# A nanobody against a glyoxalase-like domain from carrot

The target is the glyoxalase At5g48480-like N-terminal domain-containing protein from *Daucus carota* subsp. *sativus*.

Target sequence, possibly one domain of the protein: MSTEGEKGHMNEMKRHIFVDEPYGCEAIEFYKAVFRAVEVNRVYKEIETDDEIKGSVRVVSCELQFCSSIIIVSELTPKSSMLNQKNVAPPRGGTMLVYAKDVESALDLAVRLGSSILKDGKFEKQIKDPYGYIWIIRTGGRAAVVGTSNPQGETKRQRIL

Starting nanobody, numbered sequentially along the chain: QVQLVESGGGLVQAGGSLRLSCAASGITVSESIMAWYRQDPGKQRALVARILSNGTIQYDDSVKGRFTISRDNAKNTVHLQMNSLKPEDTAVYYCNAITIRDFDDYWGQGTQVTVSS

A model of the two together, with the target as the first chain:
């Protein structure tokens, strides 16, 4: 029997998004602040410039945990874009869907940090973030995690600190 | 210490122009989200114009085509050119800065703009 214990043919999928240099670190902080993403891994890479100036550019790549999903945010340089221009620049933009308990707070903070509102519905907000990505933010979500009751969770944080 | 100092407000007739300036110290405007807000008596401050650190500009719909936000990095200042002014534009205008490093929020003291009919 079986192979049915295995859930199909893939182990893991991560979304990879790109942000223009030098806005990688700012974007990472934006996602941590607005969506409460948790930094899992952050790496820096030195990319040497072609010469006339002799410098190097340091770019960031970061894995951010959005609840059960990971998004990799990588900084894109003009040089790497130029090297890829023969065919296609790396894609920019995209749409992500997130479910959040407090959609209003996420929206308010996102807008103050430079997002534009595309839709402001009662159960769904849509924003375009400053880095070119569209976020659909819905109330609720798949309830397999907690069922219908979570009375302690909603106010637990006010207890300390 | 961070300071934002607005200037350029005043009294002007409808159809006229004003240029607001915000001189910043203690922060770098090119590394901040800079904005102009307005406040009517008894109301919350409302966005008029914003310029992001990457240079992207956003306007409230009511001022599009009439107001222009700009940034002078060498003088560490932000400007709001206000053209075709209407009596409804009468308000106190505030400069706002949010530093991108830590998202700290700073405000100026405000400058009065009064547009007479």
């Amino acid at each position: 029997m079986s192979t049915e214990g295995e859930k199909g043919h893939m182990n893991e999928m991560k979304r990879h998004i790109f942000v223009d240099e030098p806005y990688g670190c700012e974007a990472i902080e934006f996602y941590k602040a607005v969506f409460r993403a948790v930094e899992v891994n952050r790496v820096y890479k030195e990319i040497e410039t072609d010469d006339e100036i002799k410098g190097s550019v340091r770019v960031v790549s970061c894995e951010l945990q959005f609840c059960s999903s990971i998004i990799i945010v990588s900084e894109l340089t003009p040089k790497s874009s130029m090297l890829n221009q023969k065919n296609v620049a790396p894609p920019r933009g995209g749409t992500m869907l997130v479910y959040a308990k407090d959609v209003e707070s996420a929206l308010d903070l996102a807008v103050r940090l430079g997002s534009s509102i595309l839709k402001d519905g009662k159960f769904e907000k849509q924003i375009k973030d400053p880095y070119g990505y569209i976020w659909i933010i819905r109330t609720g979500g798949r309830a397999a995690v907690v069922g219908t009751s979570n009375p302690q969770g909603e106010t637990k944080r006010q207890r300390i600190l | 210490q961070v300071q934002l100092v607005e200037s350029g407000g005043g009294l002007v007739q409808a159809g006229g122009s004003l240029r607001l300036s915000c001189a910043a110290s203690g922060i770098t405007v090119s590394e901040s989200i800079m904005a102009w807000y307005r406040q009517d008596p008894g109301k919350q401050r409302a966005l008029v114009a914003r310029i992001l650190s990457n240079g992207t500009i956003q306007y409230d719909d009511s001022v599009k085509g009439r107001f222009t936000i700009s940034r002078d990095n060498a003088k560490n200042t932000v400007h709001l050119q206000m053209n075709s002014l209407k009596p409804e534009d009468t308000a106190v205008y505030y400069c706002n800065a949010i530093t991108i490093r830590d998202f700290d929020d700073y405000w100026g003291q405000g400058t009065q703009v009064t547009v007479s009919s």

Nothing here was measured: the structures and the effects of every substitution alike are computed by a structure prediction model.

## I98->L + R101->I

The running best is the starting nanobody, and both substitutions fall in its third loop, CDR3. The binder's I98 rests against R112 and L113 of the target, while its R101 has no lasting contact with the target.

Together they are predicted to be strongly harmful, so the running best is unchanged. The model finds no reliable placement for this mutant, which leaves its new contacts unknown. Leucine is as greasy as isoleucine and about the same size, and R101 had no contact to lose, so the contacts do not explain the result.

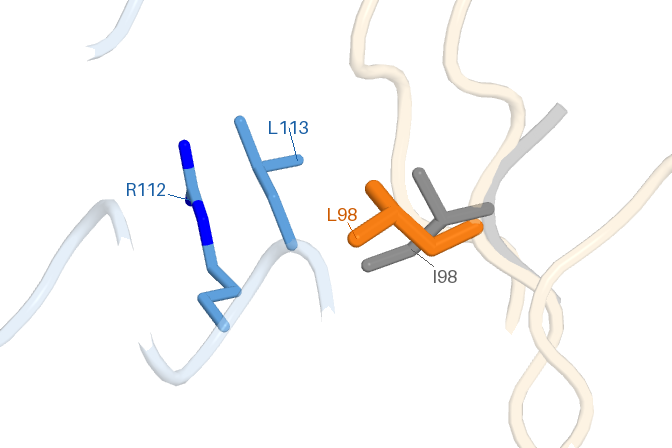
Close-up of I98->L, with the old side chain in gray, the new one in orange and the target's R112 and L113 in blue. Dashes in these pictures mark polar contacts in a single prediction; a bond that most other predictions lack is treated as absent in the text.

## L52->F + I98->S

This mutant changes one residue in CDR2 and one in CDR3. The binder's L52 lies against G114 and P130 of the target, and I98 covers the target's R112 and L113.

The pair is expected to be a much weaker binder than the running best, which stays in place. No dependable docked arrangement emerges for it. A likely reason is that serine is too small and polar to replace the nonpolar contact of I98, though the bulkier ring at 52 could also contribute, and the mutant does not separate the two.

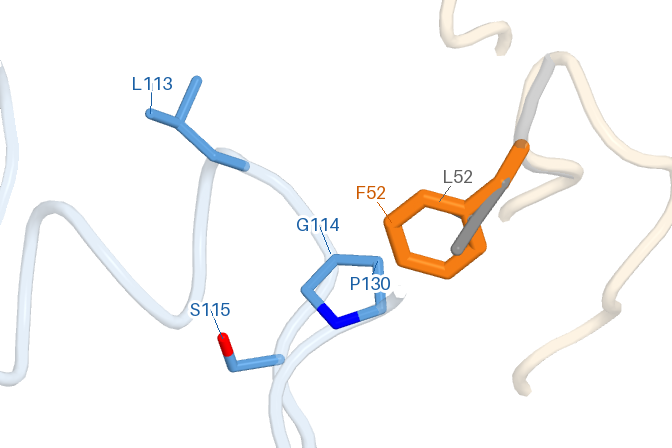
Close-up of L52->F, laid onto the earlier design's pose, with the target's L113, G114, S115 and P130.

## R50->H + N96->S

The binder's R50, in CDR2, uses its side chain to hydrogen-bond to the backbone of the target's V111. N96, in CDR3, makes only slight contact with the target's R112.

Predicted affinity is far lower with both substitutions, and neither is kept. The model cannot place the mutant with confidence. Histidine is shorter than arginine and carries less positive charge, so it probably cannot take over the role of R50; N96 had little contact to give up.

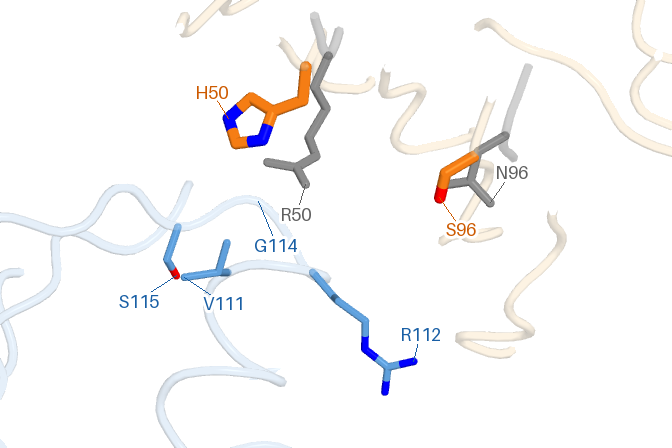
Close-up of R50->H and N96->S, with the target's V111, R112, G114 and S115.

## S53->D + D105->S

The binder's S53, in CDR2, hydrogen-bonds to the target's E26. At the other substituted position, in CDR3, the binder's D105 forms a salt bridge with the target's R112.

This mutant is predicted to be severely harmful, and the running best does not move. Its position on the target is left unresolved. Charge offers a plausible reason at both sites: aspartate at 53 brings a negative charge towards the negative E26, and serine at 105 has no charge with which to pair with R112.

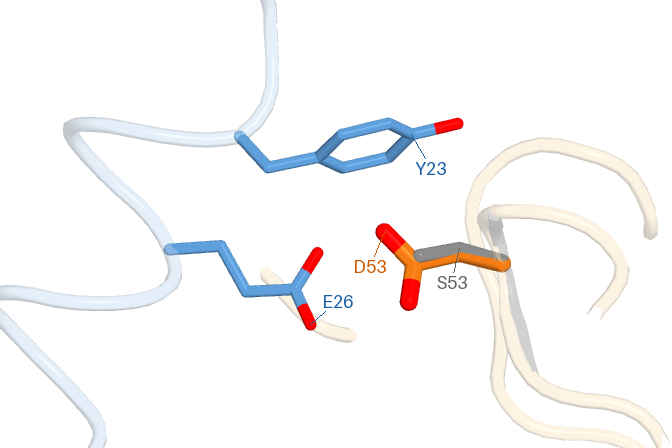
Close-up of S53->D, laid onto the earlier design's pose, with the target's Y23 and E26.

## I100->L + D105->Y

Both positions are in CDR3. The binder's I100 sits against the target's E26, and D105 is in its salt bridge with the target's R112.

The two substitutions are expected to give a much weaker binder, so the running best carries on as before. Again the prediction gives no trustworthy pose. The clearer loss is probably at 105, since tyrosine is normally uncharged and cannot keep a salt bridge. Leucine at 100 is a milder change, but its share of the effect is unknown.

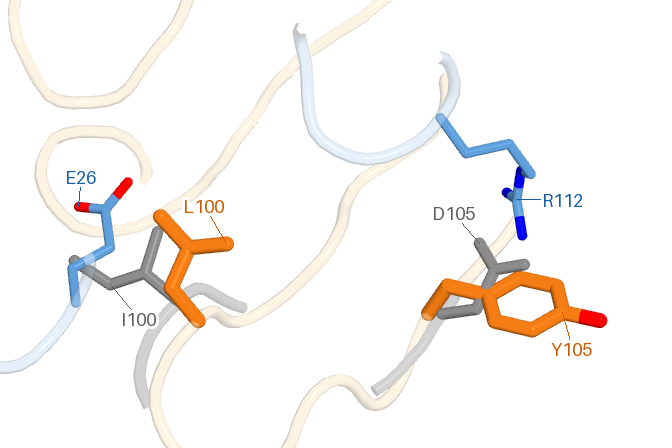
Close-up of I100->L and D105->Y, laid onto the earlier design's pose, with the target's E26 and R112.

## S53->R + I98->L

Here arginine replaces the binder's S53, which hydrogen-bonds to the target's E26. Leucine replaces I98, which contacts the target's R112 and L113.

Predicted affinity is much lower, and the running best keeps both original residues. The complex is not modelled with any certainty. Arginine has a charge that could suit E26, so charge alone does not account for the result; its far greater size than serine may be the difficulty. I98->L remains a conservative change whose effect cannot be read from this pair.

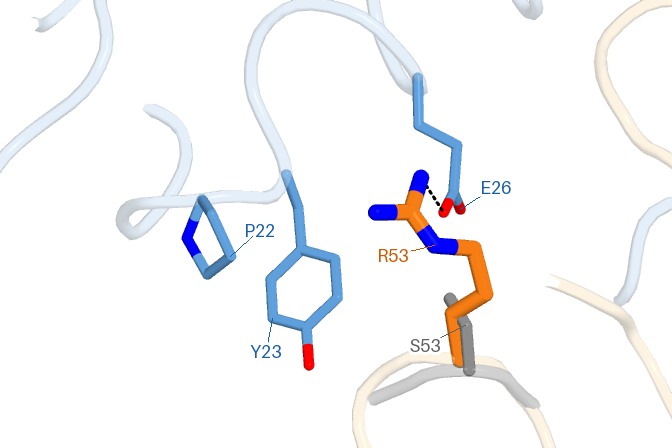
Close-up of S53->R, with the target's P22, Y23 and E26.

## S53->G + Q58->Y

Both substitutions are in CDR2. The binder's S53 holds its hydrogen bond to the target's E26, and the side chain of Q58 hydrogen-bonds to the backbone of the target's G114.

The mutant is predicted to be very harmful and is set aside. How it would sit on the target is unclear from the model. Glycine has no side chain with which to replace serine's polar group, which probably matters here. Tyrosine is much larger than glutamine, but this single mutant cannot show whether that matters too.

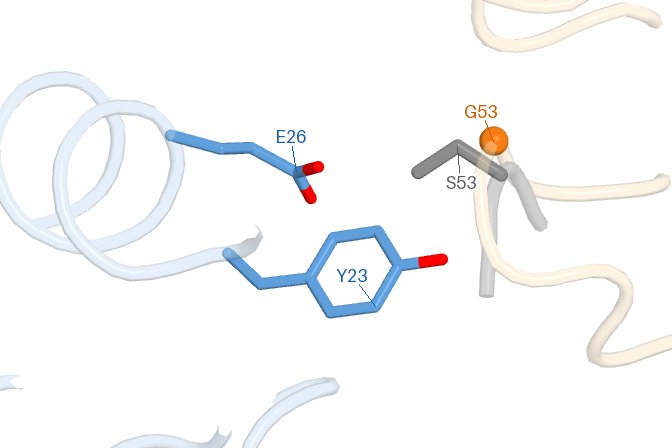
Close-up of S53->G, with the target's Y23 and E26.

## R50->V + I98->M

The binder's R50 reaches the backbone of the target's V111 with a side-chain hydrogen bond. I98 makes nonpolar contact around the target's R112 and L113.

With both replaced, the nanobody is expected to be a far weaker binder, and the running best stands. No firm set of contacts can be given for the mutant. Valine is short and has no polar group in its side chain, so it cannot make R50's hydrogen bond, a likely source of trouble. Methionine is still nonpolar, and its part in the outcome stays open.

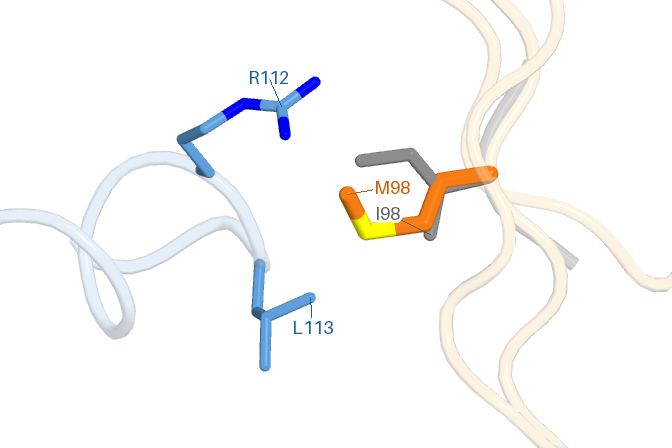
Close-up of I98->M, laid onto the earlier design's pose, with the target's R112 and L113.

## R50->E + N96->G

At position 50 the substitution swaps a positive side chain for a negative one, where the binder's R50 hydrogen-bonds to the backbone of the target's V111. At position 96 it removes the side chain of an asparagine that only grazes the target's R112.

This is predicted to be a strongly harmful pair, and the running best is retained. The model reaches no settled pose. Losing arginine's length and positive charge is the likelier cause, given how little N96 touches, but the two were not tested apart.

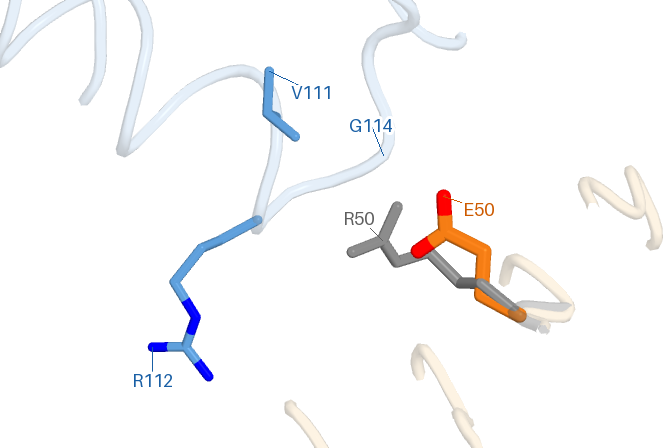
Close-up of R50->E, laid onto the earlier design's pose, with the target's V111, R112 and G114.

## R50->D + F103->V

The binder's R50 again gives up its side-chain hydrogen bond to the backbone of the target's V111. In CDR3, the binder's F103 lies against E29, F30 and L113 of the target.

Predicted affinity drops sharply, so neither substitution enters the running best. A reliable bound structure is lacking. Two losses are probable: aspartate is short and negative where arginine was long and positive, and valine offers much less nonpolar surface than phenylalanine. Which one weighs more is not known.

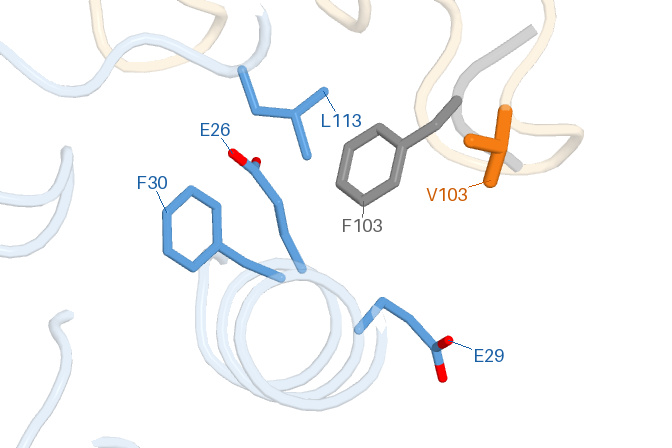
Close-up of F103->V, laid onto the earlier design's pose, with the target's E26, E29, F30 and L113.

## R50->L + L52->Q

These two CDR2 substitutions exchange character: a charged residue becomes greasy and a greasy one becomes polar. The binder's R50 hydrogen-bonds to the backbone of the target's V111, and L52 rests on the target's G114 and P130.

The mutant is expected to be a much weaker binder, and the running best is still the starting nanobody. Its contacts cannot be stated, for want of a credible pose. Leucine cannot hydrogen-bond through its side chain, and glutamine is a poorer match than leucine for a nonpolar neighbor such as P130, so either change could hurt.

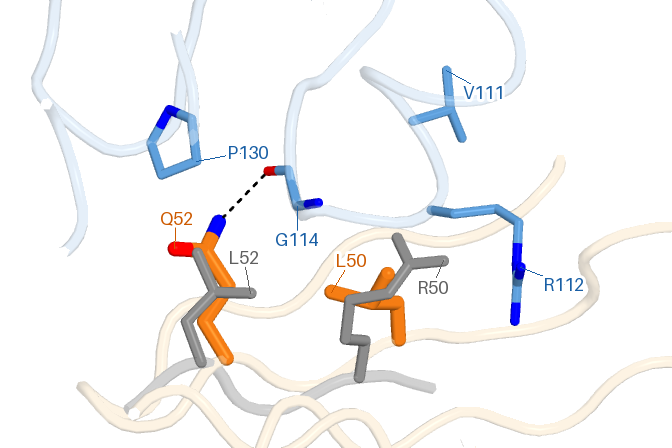
Close-up of R50->L and L52->Q, with the target's V111, R112, G114 and P130.

## N54->D + I100->L

The binder's N54, in CDR2, sits against the target's Y23. I100, in CDR3, contacts the target's E26.

The combination is predicted to be heavily harmful and is not carried forward. The model is undecided about where the mutant would bind. One possible reason is that aspartate places a full negative charge where the contact is with an aromatic residue, but I100->L could share the blame.

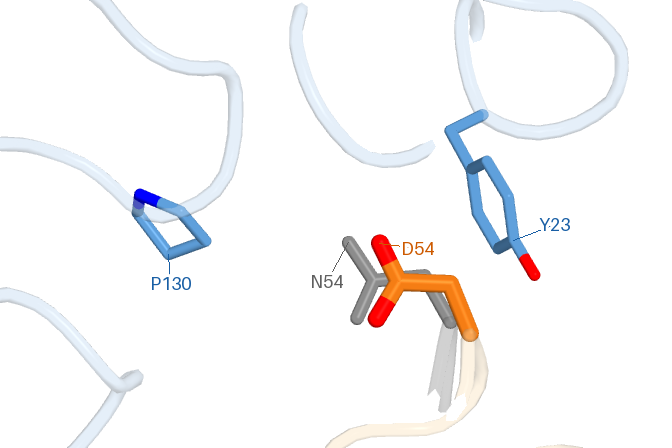
Close-up of N54->D, laid onto the earlier design's pose, with the target's Y23 and P130.

## S30->K + S53->T

The binder's S30, in CDR1, has no stable contact with the target. S53, in CDR2, hydrogen-bonds to the target's E26.

This mutant is predicted to be helpful, and both substitutions are carried into the running best. T53 keeps the hydrogen bond to E26 and also rests against that residue, whereas K30 still has no lasting contact. Threonine retains serine's hydroxyl and adds a methyl group, which probably accounts for the extra contact. Whether K30 contributes is not shown.

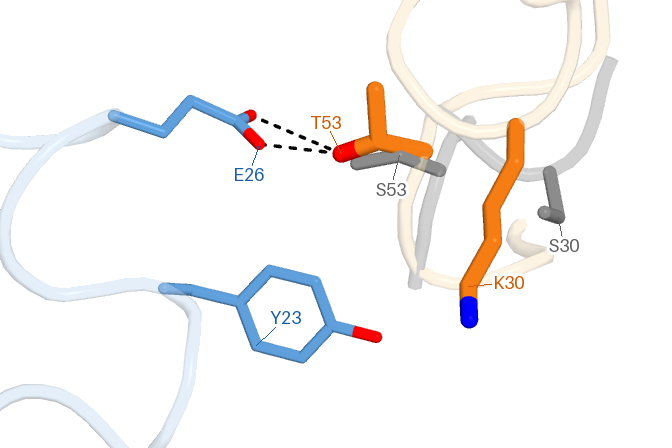
Close-up of S30->K and S53->T, with the target's Y23 and E26.

## N54->V + I98->L

Now built on K30 and T53, this mutant changes the binder's N54, which touches the target's Y23, and I98, which touches the target's R112 and L113.

It is expected to be a stronger binder, and V54 and L98 join the running best. V54 meets Y131 of the target as well as Y23, while L98 keeps both contacts of I98. Elsewhere, the side chain of R50 gains a hydrogen bond to the backbone of the target's R112, and the backbone of T53 gains one to Y23. In exchange, R50 no longer lies against R112, and F103 no longer touches F30. Nonpolar valine probably suits the two tyrosines better than asparagine does, but the pair does not isolate that gain.

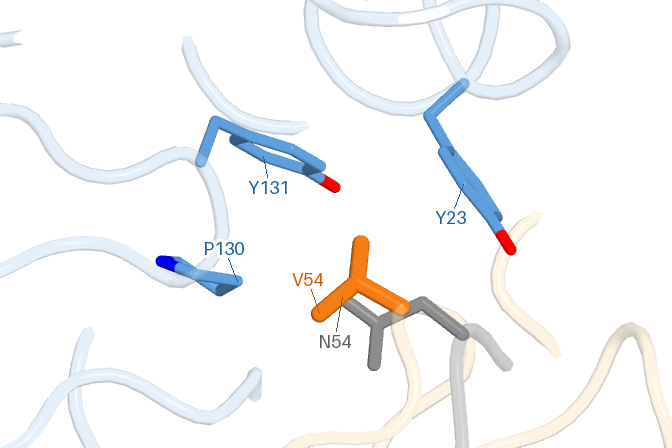
Close-up of N54->V, with the target's Y23, P130 and Y131.

## S32->Y + D105->E

The binder's S32, in CDR1, has no steady contact with the target. D105, in CDR3, forms the salt bridge with the target's R112.

Predicted affinity is higher, and the running best takes up both Y32 and E105. E105 preserves the salt bridge, and Y32 is still without a lasting contact. The binder's R50 now also touches G114 and hydrogen-bonds through its side chain to the backbone of S115, while I100 gains contact with F30. Glutamate keeps the negative charge on a slightly longer side chain, which likely explains why the salt bridge survives; what brings the other gains is unclear.

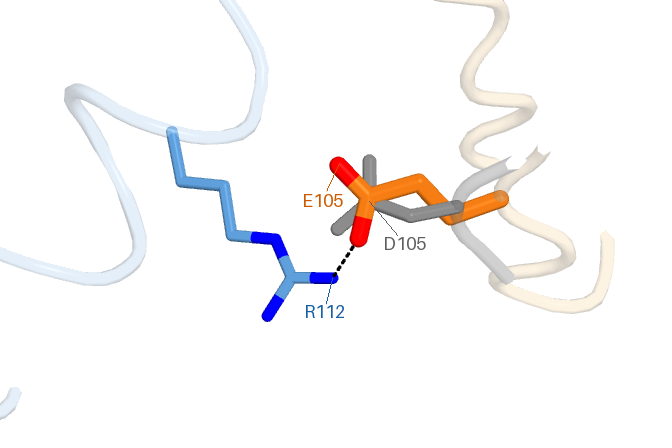
Close-up of D105->E, with the target's R112.

## T28->L + I100->V

The binder's T28, in CDR1, has no lasting contact with the target. By this stage I100, in CDR3, sits among E26, E29, F30 and L113 of the target.

The mutant is predicted to be harmless, with affinity about level, so neither substitution is adopted. V100 keeps all four contacts and L28 makes no steady one; T53 additionally comes to rest against Y23. Valine is nonpolar and only slightly smaller than isoleucine, which fits the lack of change.

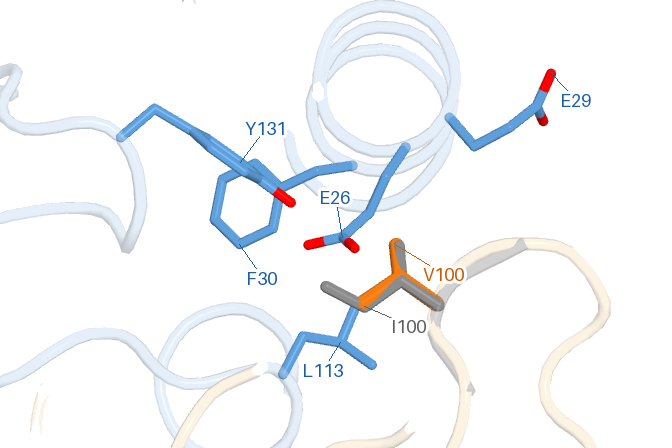
Close-up of I100->V, with the target's E26, E29, F30, L113 and Y131.

## The overall best

The best design is the S32->Y + D105->E mutant, which also carries S30->K, S53->T, N54->V and I98->L. It is expected to be a far stronger binder than the starting nanobody, and its modelled interface is confident.

Final sequence: QVQLVESGGGLVQAGGSLRLSCAASGITVKEYIMAWYRQDPGKQRALVARILTVGTIQYDDSVKGRFTISRDNAKNTVHLQMNSLKPEDTAVYYCNALTIRDFDEYWGQGTQVTVSS

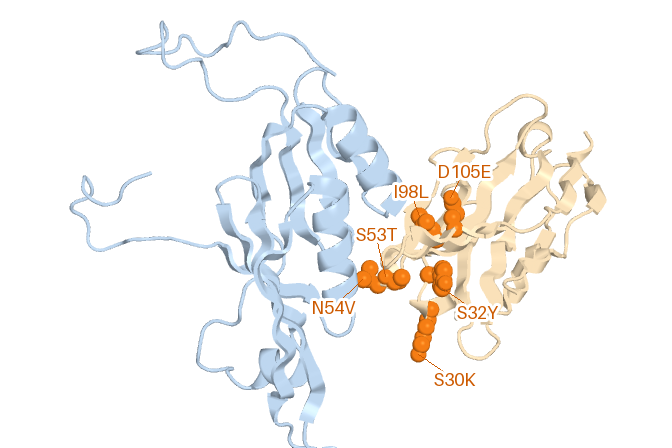
The whole final complex, with the target in pale blue, the binder in pale orange and the side chains that differ from the start as orange spheres.

## What this target wants from a binder

The predictions favor keeping arginine at position 50. Histidine, valine, leucine, aspartate and glutamate all appear in strongly harmful mutants, always with a second substitution. In the final model, R50 hydrogen-bonds to the backbone of the target's V111, R112 and S115.

Position 105 appears to need an acid to pair with the target's R112: glutamate keeps the salt bridge, while serine and tyrosine occur only in harmful pairs. Position 53 seems to want a small side chain with a hydroxyl beside E26. Threonine fares well there, whereas aspartate, arginine and glycine do not, again with partners that blur the cause. At 54, a small nonpolar residue facing Y23 and Y131 looks better than a charged one.

Nonpolar residues at 52, 98, 100 and 103 cover much of the rest of the site, around F30, L113, G114 and P130. Polar replacements at 52 and 98, and a smaller one at 103, are best avoided, though none was tested alone. Leucine at 98 falls in two harmful mutants and one helpful one, so its effect seems to depend on its partners or on the background. At 100, valine is harmless, while leucine has appeared only in harmful pairs.

Q58, which hydrogen-bonds to the backbone of G114, is worth keeping, since its one replacement came in a harmful pair. Positions 28, 30 and 32 tolerate change but show no steady contact, so any benefit from them remains unexplained.